# Reading a nanobody interface mutation by mutation: a GPW/gp25 family protein as the target

## The starting design and how it sits

The target is a GPW/gp25 family protein from Kordiimonadales, and the sequence here may be one domain of it. The binder is a nanobody. Nothing below comes from a bench: the structures and the binding outcomes are all computed predictions.

Target: MVTLEEDIVQSLIILLGTTPGERPMRPDYGCDLHRYLFEELDDSLCRYLRNLIQIAINRYEPRIDLNSVEYRADTAIGLIEFDIVYSVRTTSKVGNIVYPLYLEGGQPA

Starting nanobody: QVQLQESGGGLVQAGGSLRLSCAASGSIGSIIARTWYRQAPGKQREWVATMLGDGTTDYASSVEGRFTLSRDNAKNTVYLQMNSLKPEDTAVYYCNLDDDDGEYWGQGTQVTVSS

The predicted pose of the binder on its target:
């Protein structure tokens, strides 16, 4: 049996990993992070993606109040890690996840 | 350097309306997002609404249908039209701007909704 807190974490991971349009009955559901996989990693991109994450979570995860989305970037490996902190509305417990996004440099396989 | 000035707050009866303004001045870069947050005493800051640089808007479910974002690009100002106000909307409302150089916050404007 999945606890409420575990279900919320799973829901957030699914939400952020879903591209809008993938769900025919919910075409706006998701977060369009993959659109930017080939962009150069810079602070402006990180702030833009942070805003997309905030919007998606606030829109599609009603069981929480989103407290913050912070980011840290490792330009050497093309990684952005989003630290997402939230409060569960029914329990008032604070939760967090770290969501990694690897930007692709177009390297051949 | 960007400065944000909120205005339009005040005391209003439940069911009433207010329009908040957030005017940006200074060396404004390419705007990524303009966001309203609110914070009631003893509570954590709550996201209210965001307008992305392309004009796309989204709202917290608690305010959707009642609050509307708009902008006047000539004045570098975003507006939050708040209709059908409830006592639970009482908070200090903060404006946030992300541009390509940084993130900026206003000082906040008090909104008080009496029953």
């Amino acid at each position: 049996m999945v606890t409420l807190e575990e279900d919320i974490v799973q829901s957030l991971i699914i939400l952020l990993g879903t591209t809008p349009g993938e769900r025919p009955m919910r075409p706006d559901y998701g977060c369009d992070l993959h659109r930017y996989l080939f962009e150069e990693l810079d602070d402006s991109l990180c702030r833009y993606l942070r805003n997309l994450i905030q919007i998606a979570i606030n829109r599609y995860e009603p069981r929480i109040d989103l407290n913050s989305v912070e980011y840290r970037a490792d330009t050497a490996i093309g990684l952005i890690e989003f630290d997402i902190v939230y409060s569960v509305r029914t329990t008032s417990k604070v939760g967090n996840i770290v969501y990694p996004l690897y930007l692709e440099g177009g390297q051949p396989a | 350097q960007v400065q944000l000035q909120e205005s339009g707050g005040g005391l209003v009866q439940a069911g009433g309306s207010l329009r908040l303004s957030c005017a940006a001045s200074g060396s404004i870069g390419s705007i990524i997002a303009r966001t309203w947050y609110r914070q009631a005493p003893g509570k954590q800051r709550e996201w209210v609404a965001t307008m992305l640089g392309d004009g796309t808007t989204d709202y917290a479910s608690s305010v959707e249908g009642r609050f509307t974002l708009s902008r006047d690009n000539a004045k570098n100002t975003v507006y939050l039209q708040m209709n059908s106000l409830k006592p639970e909307d009482t908070a200090v409302y903060y404006c946030n701007l992300d541009d390509d150089d940084g993130e900026y916050w206003g000082q906040g404007t008090q909104v008080t909704v009496s029953s």

Numbering runs sequentially along each chain, so it won't match the usual antibody schemes.

The nanobody sits mostly on target helices. In CDR1, Ile32 rests against the target's Ser44 and Tyr48, and Ala33 against Asn51. In CDR2, Thr50, Leu52 and Asp58 gather around the target's Ile55, with Asp58 also forming a salt bridge to Arg59. CDR3 is strongly acidic: Asp98 meets Arg47, Arg50 and Asn51 of the target, the backbones of Asp99 and Asp100 hydrogen-bond to Arg47, and Glu103 forms a salt bridge with Arg50. From the framework, Trp47 lies against Asn58, and Glu64 pairs with Arg59.

## CDR1 over Ser44 and Tyr48

The first mutant carries Ile32 to Ser and Asp101 to Leu. It comes out far behind the parent, the starting design, in the prediction. In the parent, Ile32 covers the target's Ser44 and Tyr48, while Asp101 is only marginally near Arg47. The mutant has no pose reliable enough to show what replaces those contacts. A likely factor is that serine is small and polar where isoleucine offered a greasy surface, but the two mutations can't be separated. The parent stays.

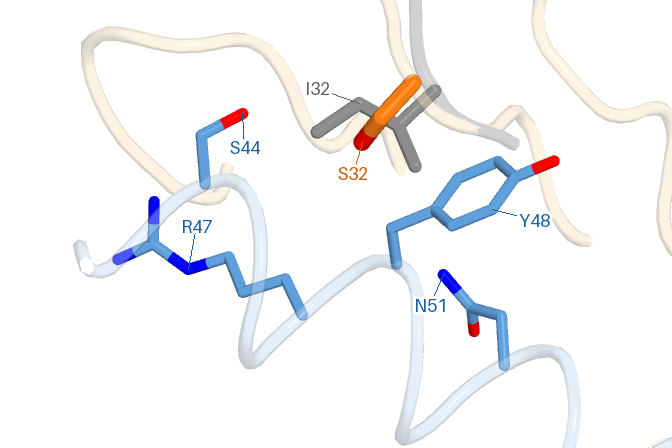
Ile32 to Ser in close-up, with the old side chain in gray, the new one in orange, and the target's Ser44, Arg47, Tyr48 and Asn51 in blue. Each close-up shows one of several predicted models, with close polar atoms joined by dashes; the discussion ignores those that don't recur across predictions.

Next is Ile32 to Ala on its own, and it ranks lower than the parent. The same contacts with Ser44 and Tyr48 are at stake, and again the model settles on no trustworthy placement. Here the effect belongs to position 32 alone. Alanine is still nonpolar but much smaller, so the loss of hydrophobic bulk is a reasonable inference. The parent is unchanged.

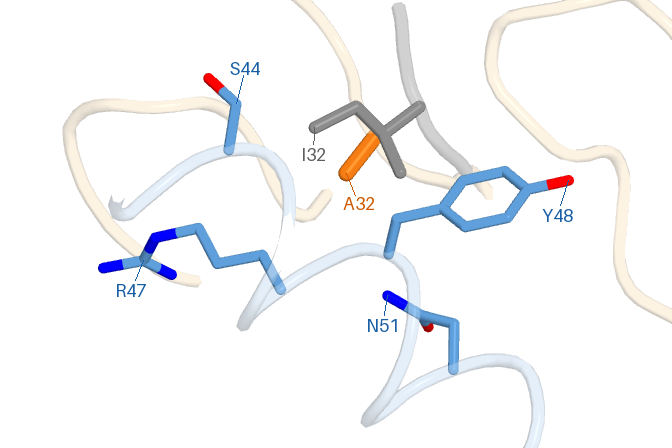
Ile32 to Ala in close-up, with the target's Ser44, Arg47, Tyr48 and Asn51.

Another mutant pairs Ile32 to Thr with Asp99 to Glu. In the prediction it falls far behind. Threonine is closer to isoleucine in size but brings a hydroxyl, which may suit the spot by Tyr48 poorly. In the parent, Asp99 contributes a backbone hydrogen bond to the target's Arg47. With no dependable pose for the mutant, its fate is unknown, as is each mutation's share of the drop. The parent stays.

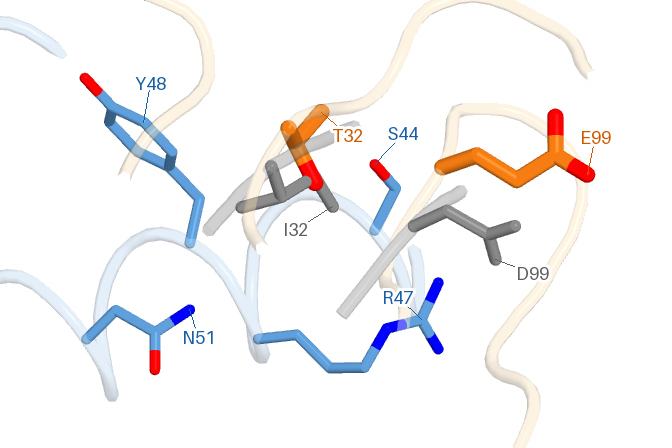
Ile32 to Thr and Asp99 to Glu in close-up, with the target's Ser44, Arg47, Tyr48 and Asn51.

## CDR2 and CDR3 between Ile55 and the arginines

Leu52 to Trp comes together with Asp98 to Tyr, and this mutant ranks far lower than the parent. Leu52 lies against the target's Ile55. Asp98 does more: it touches Arg47, forms a salt bridge with Arg50 and hydrogen-bonds to Asn51. Tyrosine has no negative charge to offer those arginines, which probably hurts, though the much bulkier tryptophan may matter just as much. The model gives no firm pose to settle it. The parent carries on.

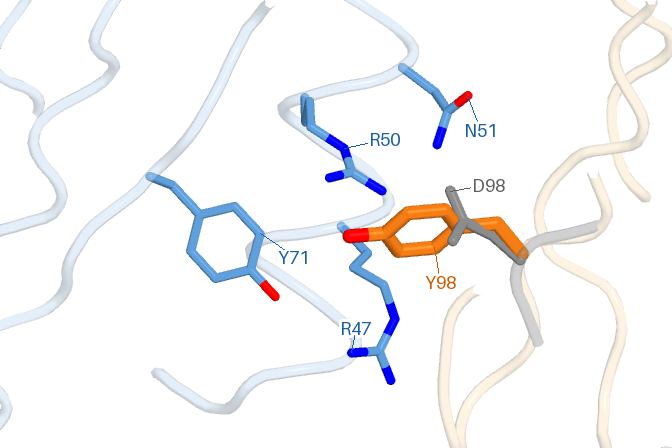
Asp98 to Tyr laid onto the earlier design's pose, with the target's Arg47, Arg50, Asn51 and Tyr71.

The mutant with Asp58 to Ser and Asn96 to Gln comes out ahead in the prediction and becomes the new parent. That is surprising on paper. Asp58 touches the target's Ile55 and Arg59 and has a salt bridge with Arg59, whereas Ser58 keeps only a faint contact with Ile55. Position 96 has no steady target contact before or after. Trp47 does gain contact with Arg59, but the contacts don't really explain why giving up a salt bridge should help, and the credit can't be divided between the two mutations.

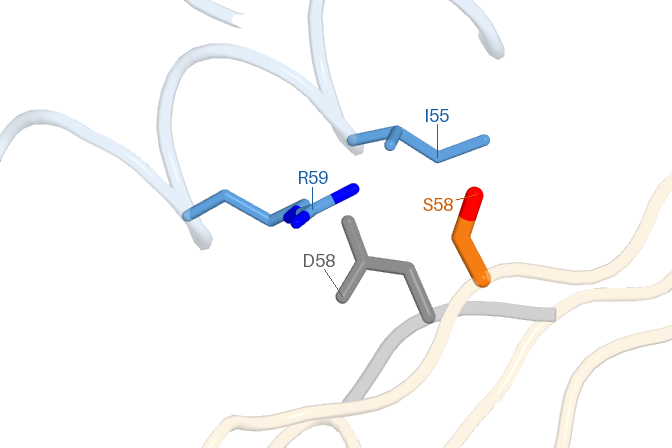
Asp58 to Ser in close-up, with the target's Ile55 and Arg59.

Asp100 to His, tried alone, ranks level with the parent, so the parent is kept. Asp100 has only loose contact with the target's Asp43, Ser44 and Arg47 in this pose. His100 settles against Ser44, and its backbone hydrogen-bonds to Arg47, while Trp47 lets go of Arg59. The gains and the loss may simply offset each other.

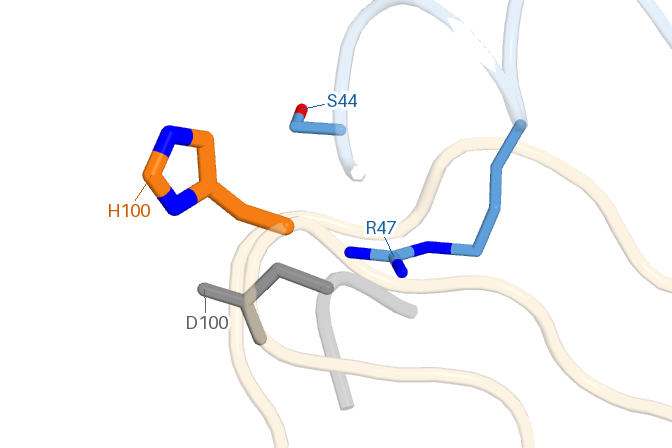
Asp100 to His in close-up, with the target's Ser44 and Arg47.

Now Tyr59 to Asn and Asp99 to Thr, made together: this mutant ranks higher and is the new parent. Both residues had only slight contact before, Tyr59 with the target's Arg59 and Asp99 with Arg47. Afterward, the backbone of Asn59 hydrogen-bonds to Asn58, and the backbone of Thr99 to Arg47.

The whole pose also shifts. Tyr37 gains a hydrogen bond to the target's Gln54, Gln44 meets Val94, and Arg45 forms a salt bridge with Glu70. In exchange, Trp47 leaves Arg59, Thr50 leaves Ile55 and Leu52 leaves Tyr48. The broader framework contact may explain the gain, but neither mutation can claim it alone.

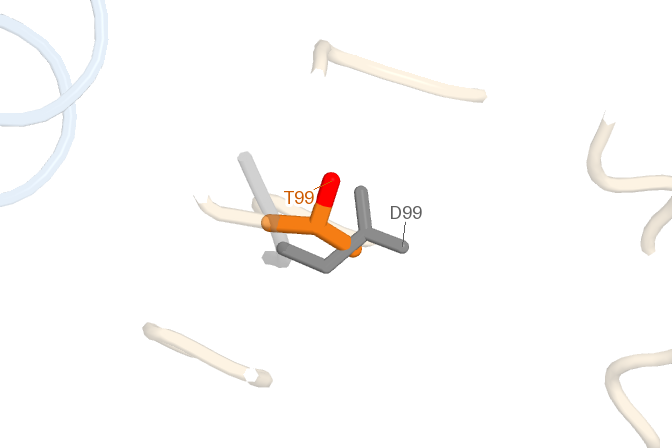
Asp99 to Thr in close-up, with no target residue near enough to be drawn.

## The CDR1 and CDR2 seam at Asn51 and Asn58

Ala33 to Thr is combined with Asn59 to Tyr, which restores the starting residue at 59. The result lands far behind the parent in the prediction. Ala33 sits against the target's Asn51, and the backbone of Asn59 hydrogen-bonds to Asn58. Neither contact can be followed into the mutant, whose pose is too uncertain to read. Threonine's extra size beside Asn51 is one possible problem, but the return of Tyr59 is equally suspect. The parent stays.

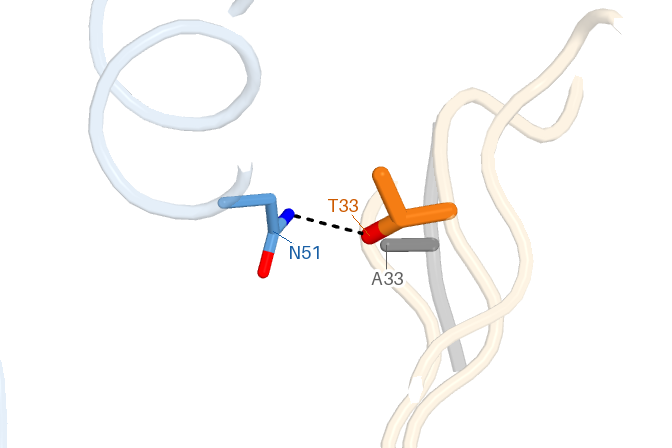
Ala33 to Thr in close-up, with the target's Asn51.

Ala33 to Gly goes the other way in size, and the prediction puts it about even with the parent, which is retained. Gly33 keeps only a trace of the contact with the target's Asn51. Meanwhile Thr50 gains a hydrogen bond to Gln54, and Leu52 comes to rest against Asn51. Those neighbors may make up for the missing methyl group.

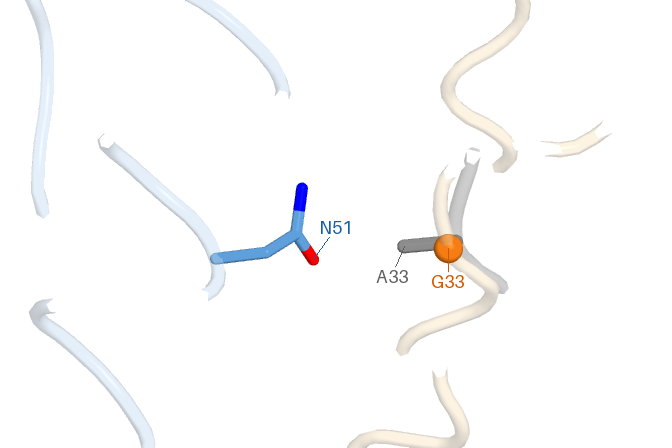
Ala33 to Gly in close-up, with the target's Asn51.

At position 58, Ser58 to Glu is tested alone. It comes out ahead, and the parent now carries Glu58. In the shifted pose, Ser58 already touches the target's Ile55 and hydrogen-bonds to Asn58. Glu58 keeps both contacts and also lies along Asn58 and Arg59. The longer side chain probably helps by reaching more of the surface while staying polar. Because this is a single mutation, the predicted gain belongs to it.

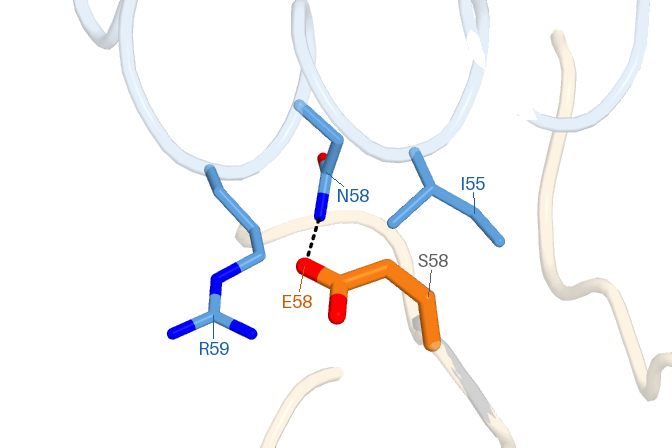
Ser58 to Glu in close-up, with the target's Ile55, Asn58 and Arg59.

## CDR2 and CDR3 working together

Glu58 to Asp and Thr99 to Asp bring back two starting residues at once. This mutant ranks far lower than the parent. Asp58 still touches the target's Ile55 and Arg59 and even forms a salt bridge with Arg59, but it gives up Asn58. Asp99 keeps the backbone hydrogen bond to Arg47. Elsewhere, Trp47 loses a backbone-to-backbone hydrogen bond with Asn67. These changes look too modest to explain so large a drop, and the two mutations remain entangled. The parent stays.

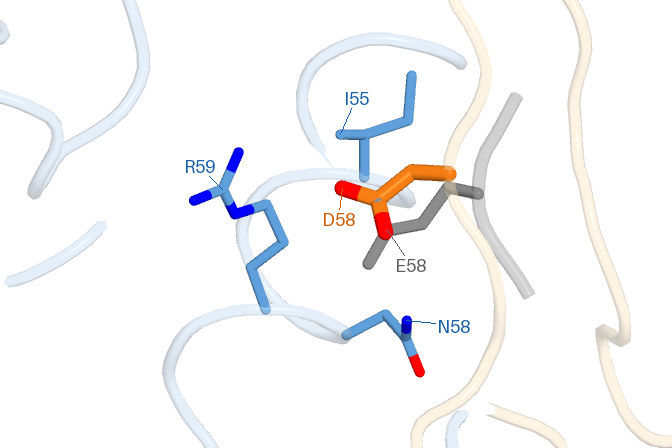
Glu58 to Asp in close-up, with the target's Ile55, Asn58 and Arg59.

Leu52 to Phe, a single mutation, falls far behind in the prediction. Phe52 still lies against the target's Ile55 and adds contact with Asn51, so the contact list alone would not suggest a loss. The larger, rigid aromatic ring may be a poor fit in a space that suits leucine. The parent is unchanged.

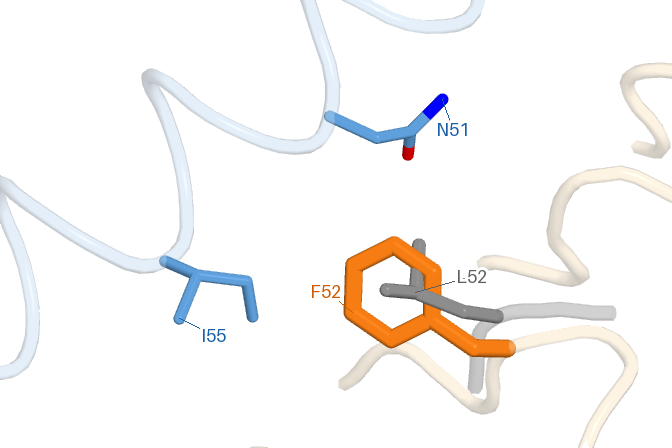
Leu52 to Phe in close-up, with the target's Asn51 and Ile55.

Asp98 to Ser arrives with Gly102 to Pro, and the pair ranks far below the parent. Asp98 touches the target's Arg47, forms a salt bridge with Arg50 and hydrogen-bonds to Asn51; Ser98 keeps just a hydrogen bond to Arg50. Gly102 loses its backbone hydrogen bond to Arg47 when it becomes proline. Leu52 picks up Asn51, and Glu103 moves away from the like-charged Glu70, yet neither rescues the mutant. Losing a negative charge among arginines is the plainest suspect, with proline's share unknown. The parent stays.

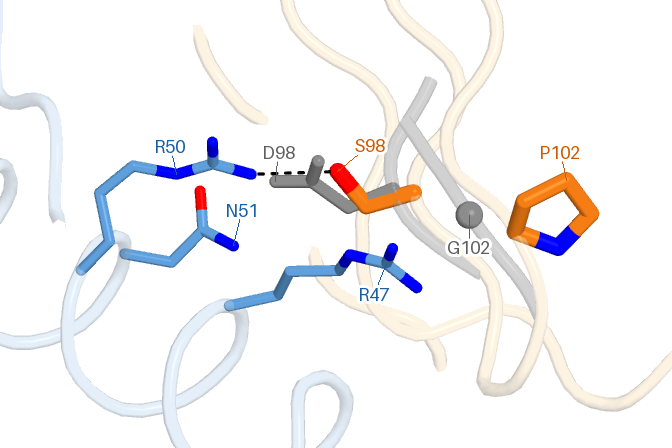
Asp98 to Ser and Gly102 to Pro in close-up, with the target's Arg47, Arg50 and Asn51.

## All three loops around Arg47

Ile32 to Trp is joined by Asp100 to Lys, and the mutant comes out far behind. In the current parent, Ile32 covers the target's Ser44, Arg47 and Tyr48; Trp32, despite its size, holds only Ser44. Lys100 keeps the backbone hydrogen bond to Arg47, but Gly102 loses its own. Asp98 gains a salt bridge with Arg47, Gln44 reaches Asn67, and Glu103 is no longer close to Glu70. Placing a positive lysine near Arg47 may be costly, though the tryptophan could be to blame instead. The parent stays.

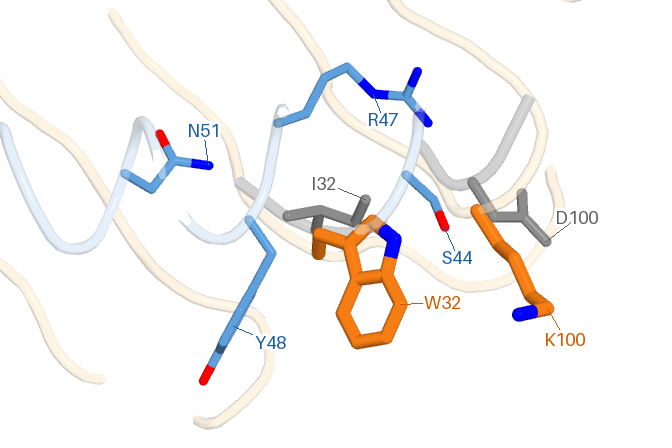
Ile32 to Trp and Asp100 to Lys in close-up, with the target's Ser44, Arg47, Tyr48 and Asn51.

With Glu58 to Leu and Asp98 to Gly, the prediction again drops far below the parent. Glu58 spans the target's Ile55, Asn58 and Arg59, and Asp98 serves Arg47, Arg50 and Asn51. Together the mutations remove two negative charges from an arginine-rich surface, a likely reason for the fall. The mutant's own pose is too doubtful to confirm it or to apportion the loss. The parent is kept.

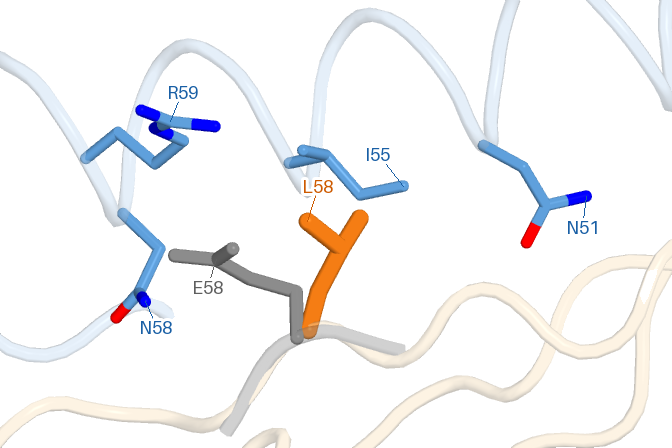
Glu58 to Leu laid onto the earlier design's pose, with the target's Asn51, Ile55, Asn58 and Arg59.

Asn59 to Ser and Asp101 to Tyr together leave the ranking about where it was, so the parent stays. Ser59 preserves the hydrogen bond to the target's Asn58, as might be expected of a bond made by the backbone. Tyr101, like Asp101, has only peripheral contact with Arg47. Gly102 loses its backbone hydrogen bond to Arg47, with no clear predicted cost.

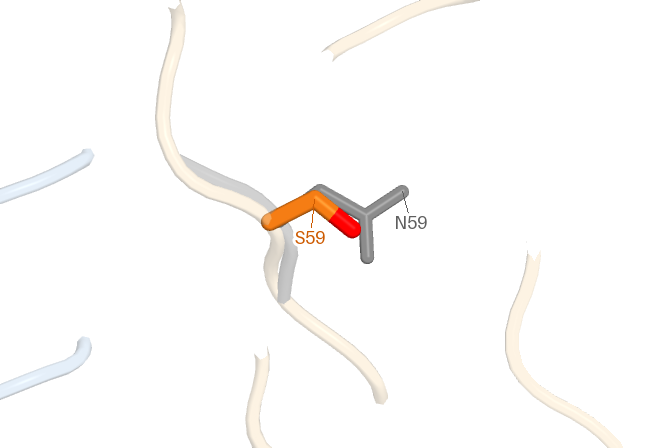
Asn59 to Ser in close-up, with no target residue near enough to be drawn.

## The best design overall

The overall best is the parent that gained Glu58. Relative to the start it carries Asp58 to Glu, Tyr59 to Asn, Asn96 to Gln and Asp99 to Thr, and it ranks far higher in the prediction, with a confidently modelled interface.

Final nanobody: QVQLQESGGGLVQAGGSLRLSCAASGSIGSIIARTWYRQAPGKQREWVATMLGDGTTENASSVEGRFTLSRDNAKNTVYLQMNSLKPEDTAVYYCQLDTDDGEYWGQGTQVTVSS

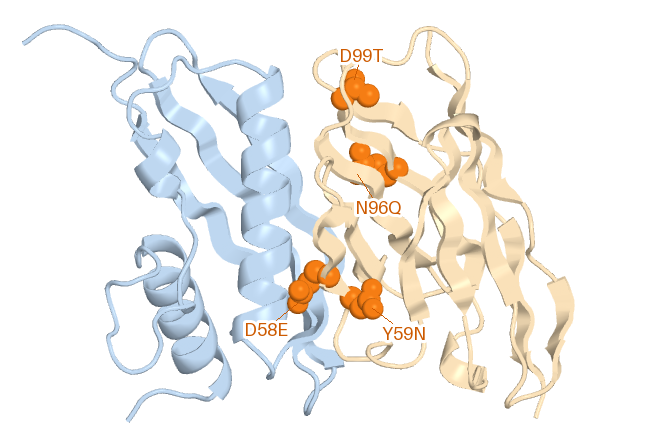
The whole final complex, with the target in pale blue, the binder in pale orange, and the side chains that differ from the start as orange spheres.

## What this target wants from a binder

The predictions favor a medium-sized, greasy side chain at binder position 32, over the target's Ser44, Arg47 and Tyr48. Isoleucine beats alanine in a clean comparison; serine, threonine and tryptophan also rank lower, but always with a second mutation. Position 33, by Asn51, accepts alanine or glycine, while threonine is doubtful. At 52, keep leucine against Ile55: phenylalanine fails alone, and tryptophan fails in company.

Keep aspartate at 98, facing Arg47, Arg50 and Asn51. Tyrosine, serine and glycine all rank far lower there, though never tested alone. At 58, glutamate is favored over serine in the final pose, reaching Ile55, Asn58 and Arg59. Aspartate and leucine look worse, with the doubt that comes from paired mutations. A salt bridge to Arg59 is evidently no guarantee of a better ranking.

At 59 and 99, the backbone makes the key contacts, with Asn58 and Arg47. Asparagine or serine serves at 59, and threonine sits in the best design at 99. Near Arg47, avoid adding positive charge at 100, and treat proline at 102 with caution; neither has been isolated. Glu103, paired with Arg50, was never varied, so its importance remains an inference from the model.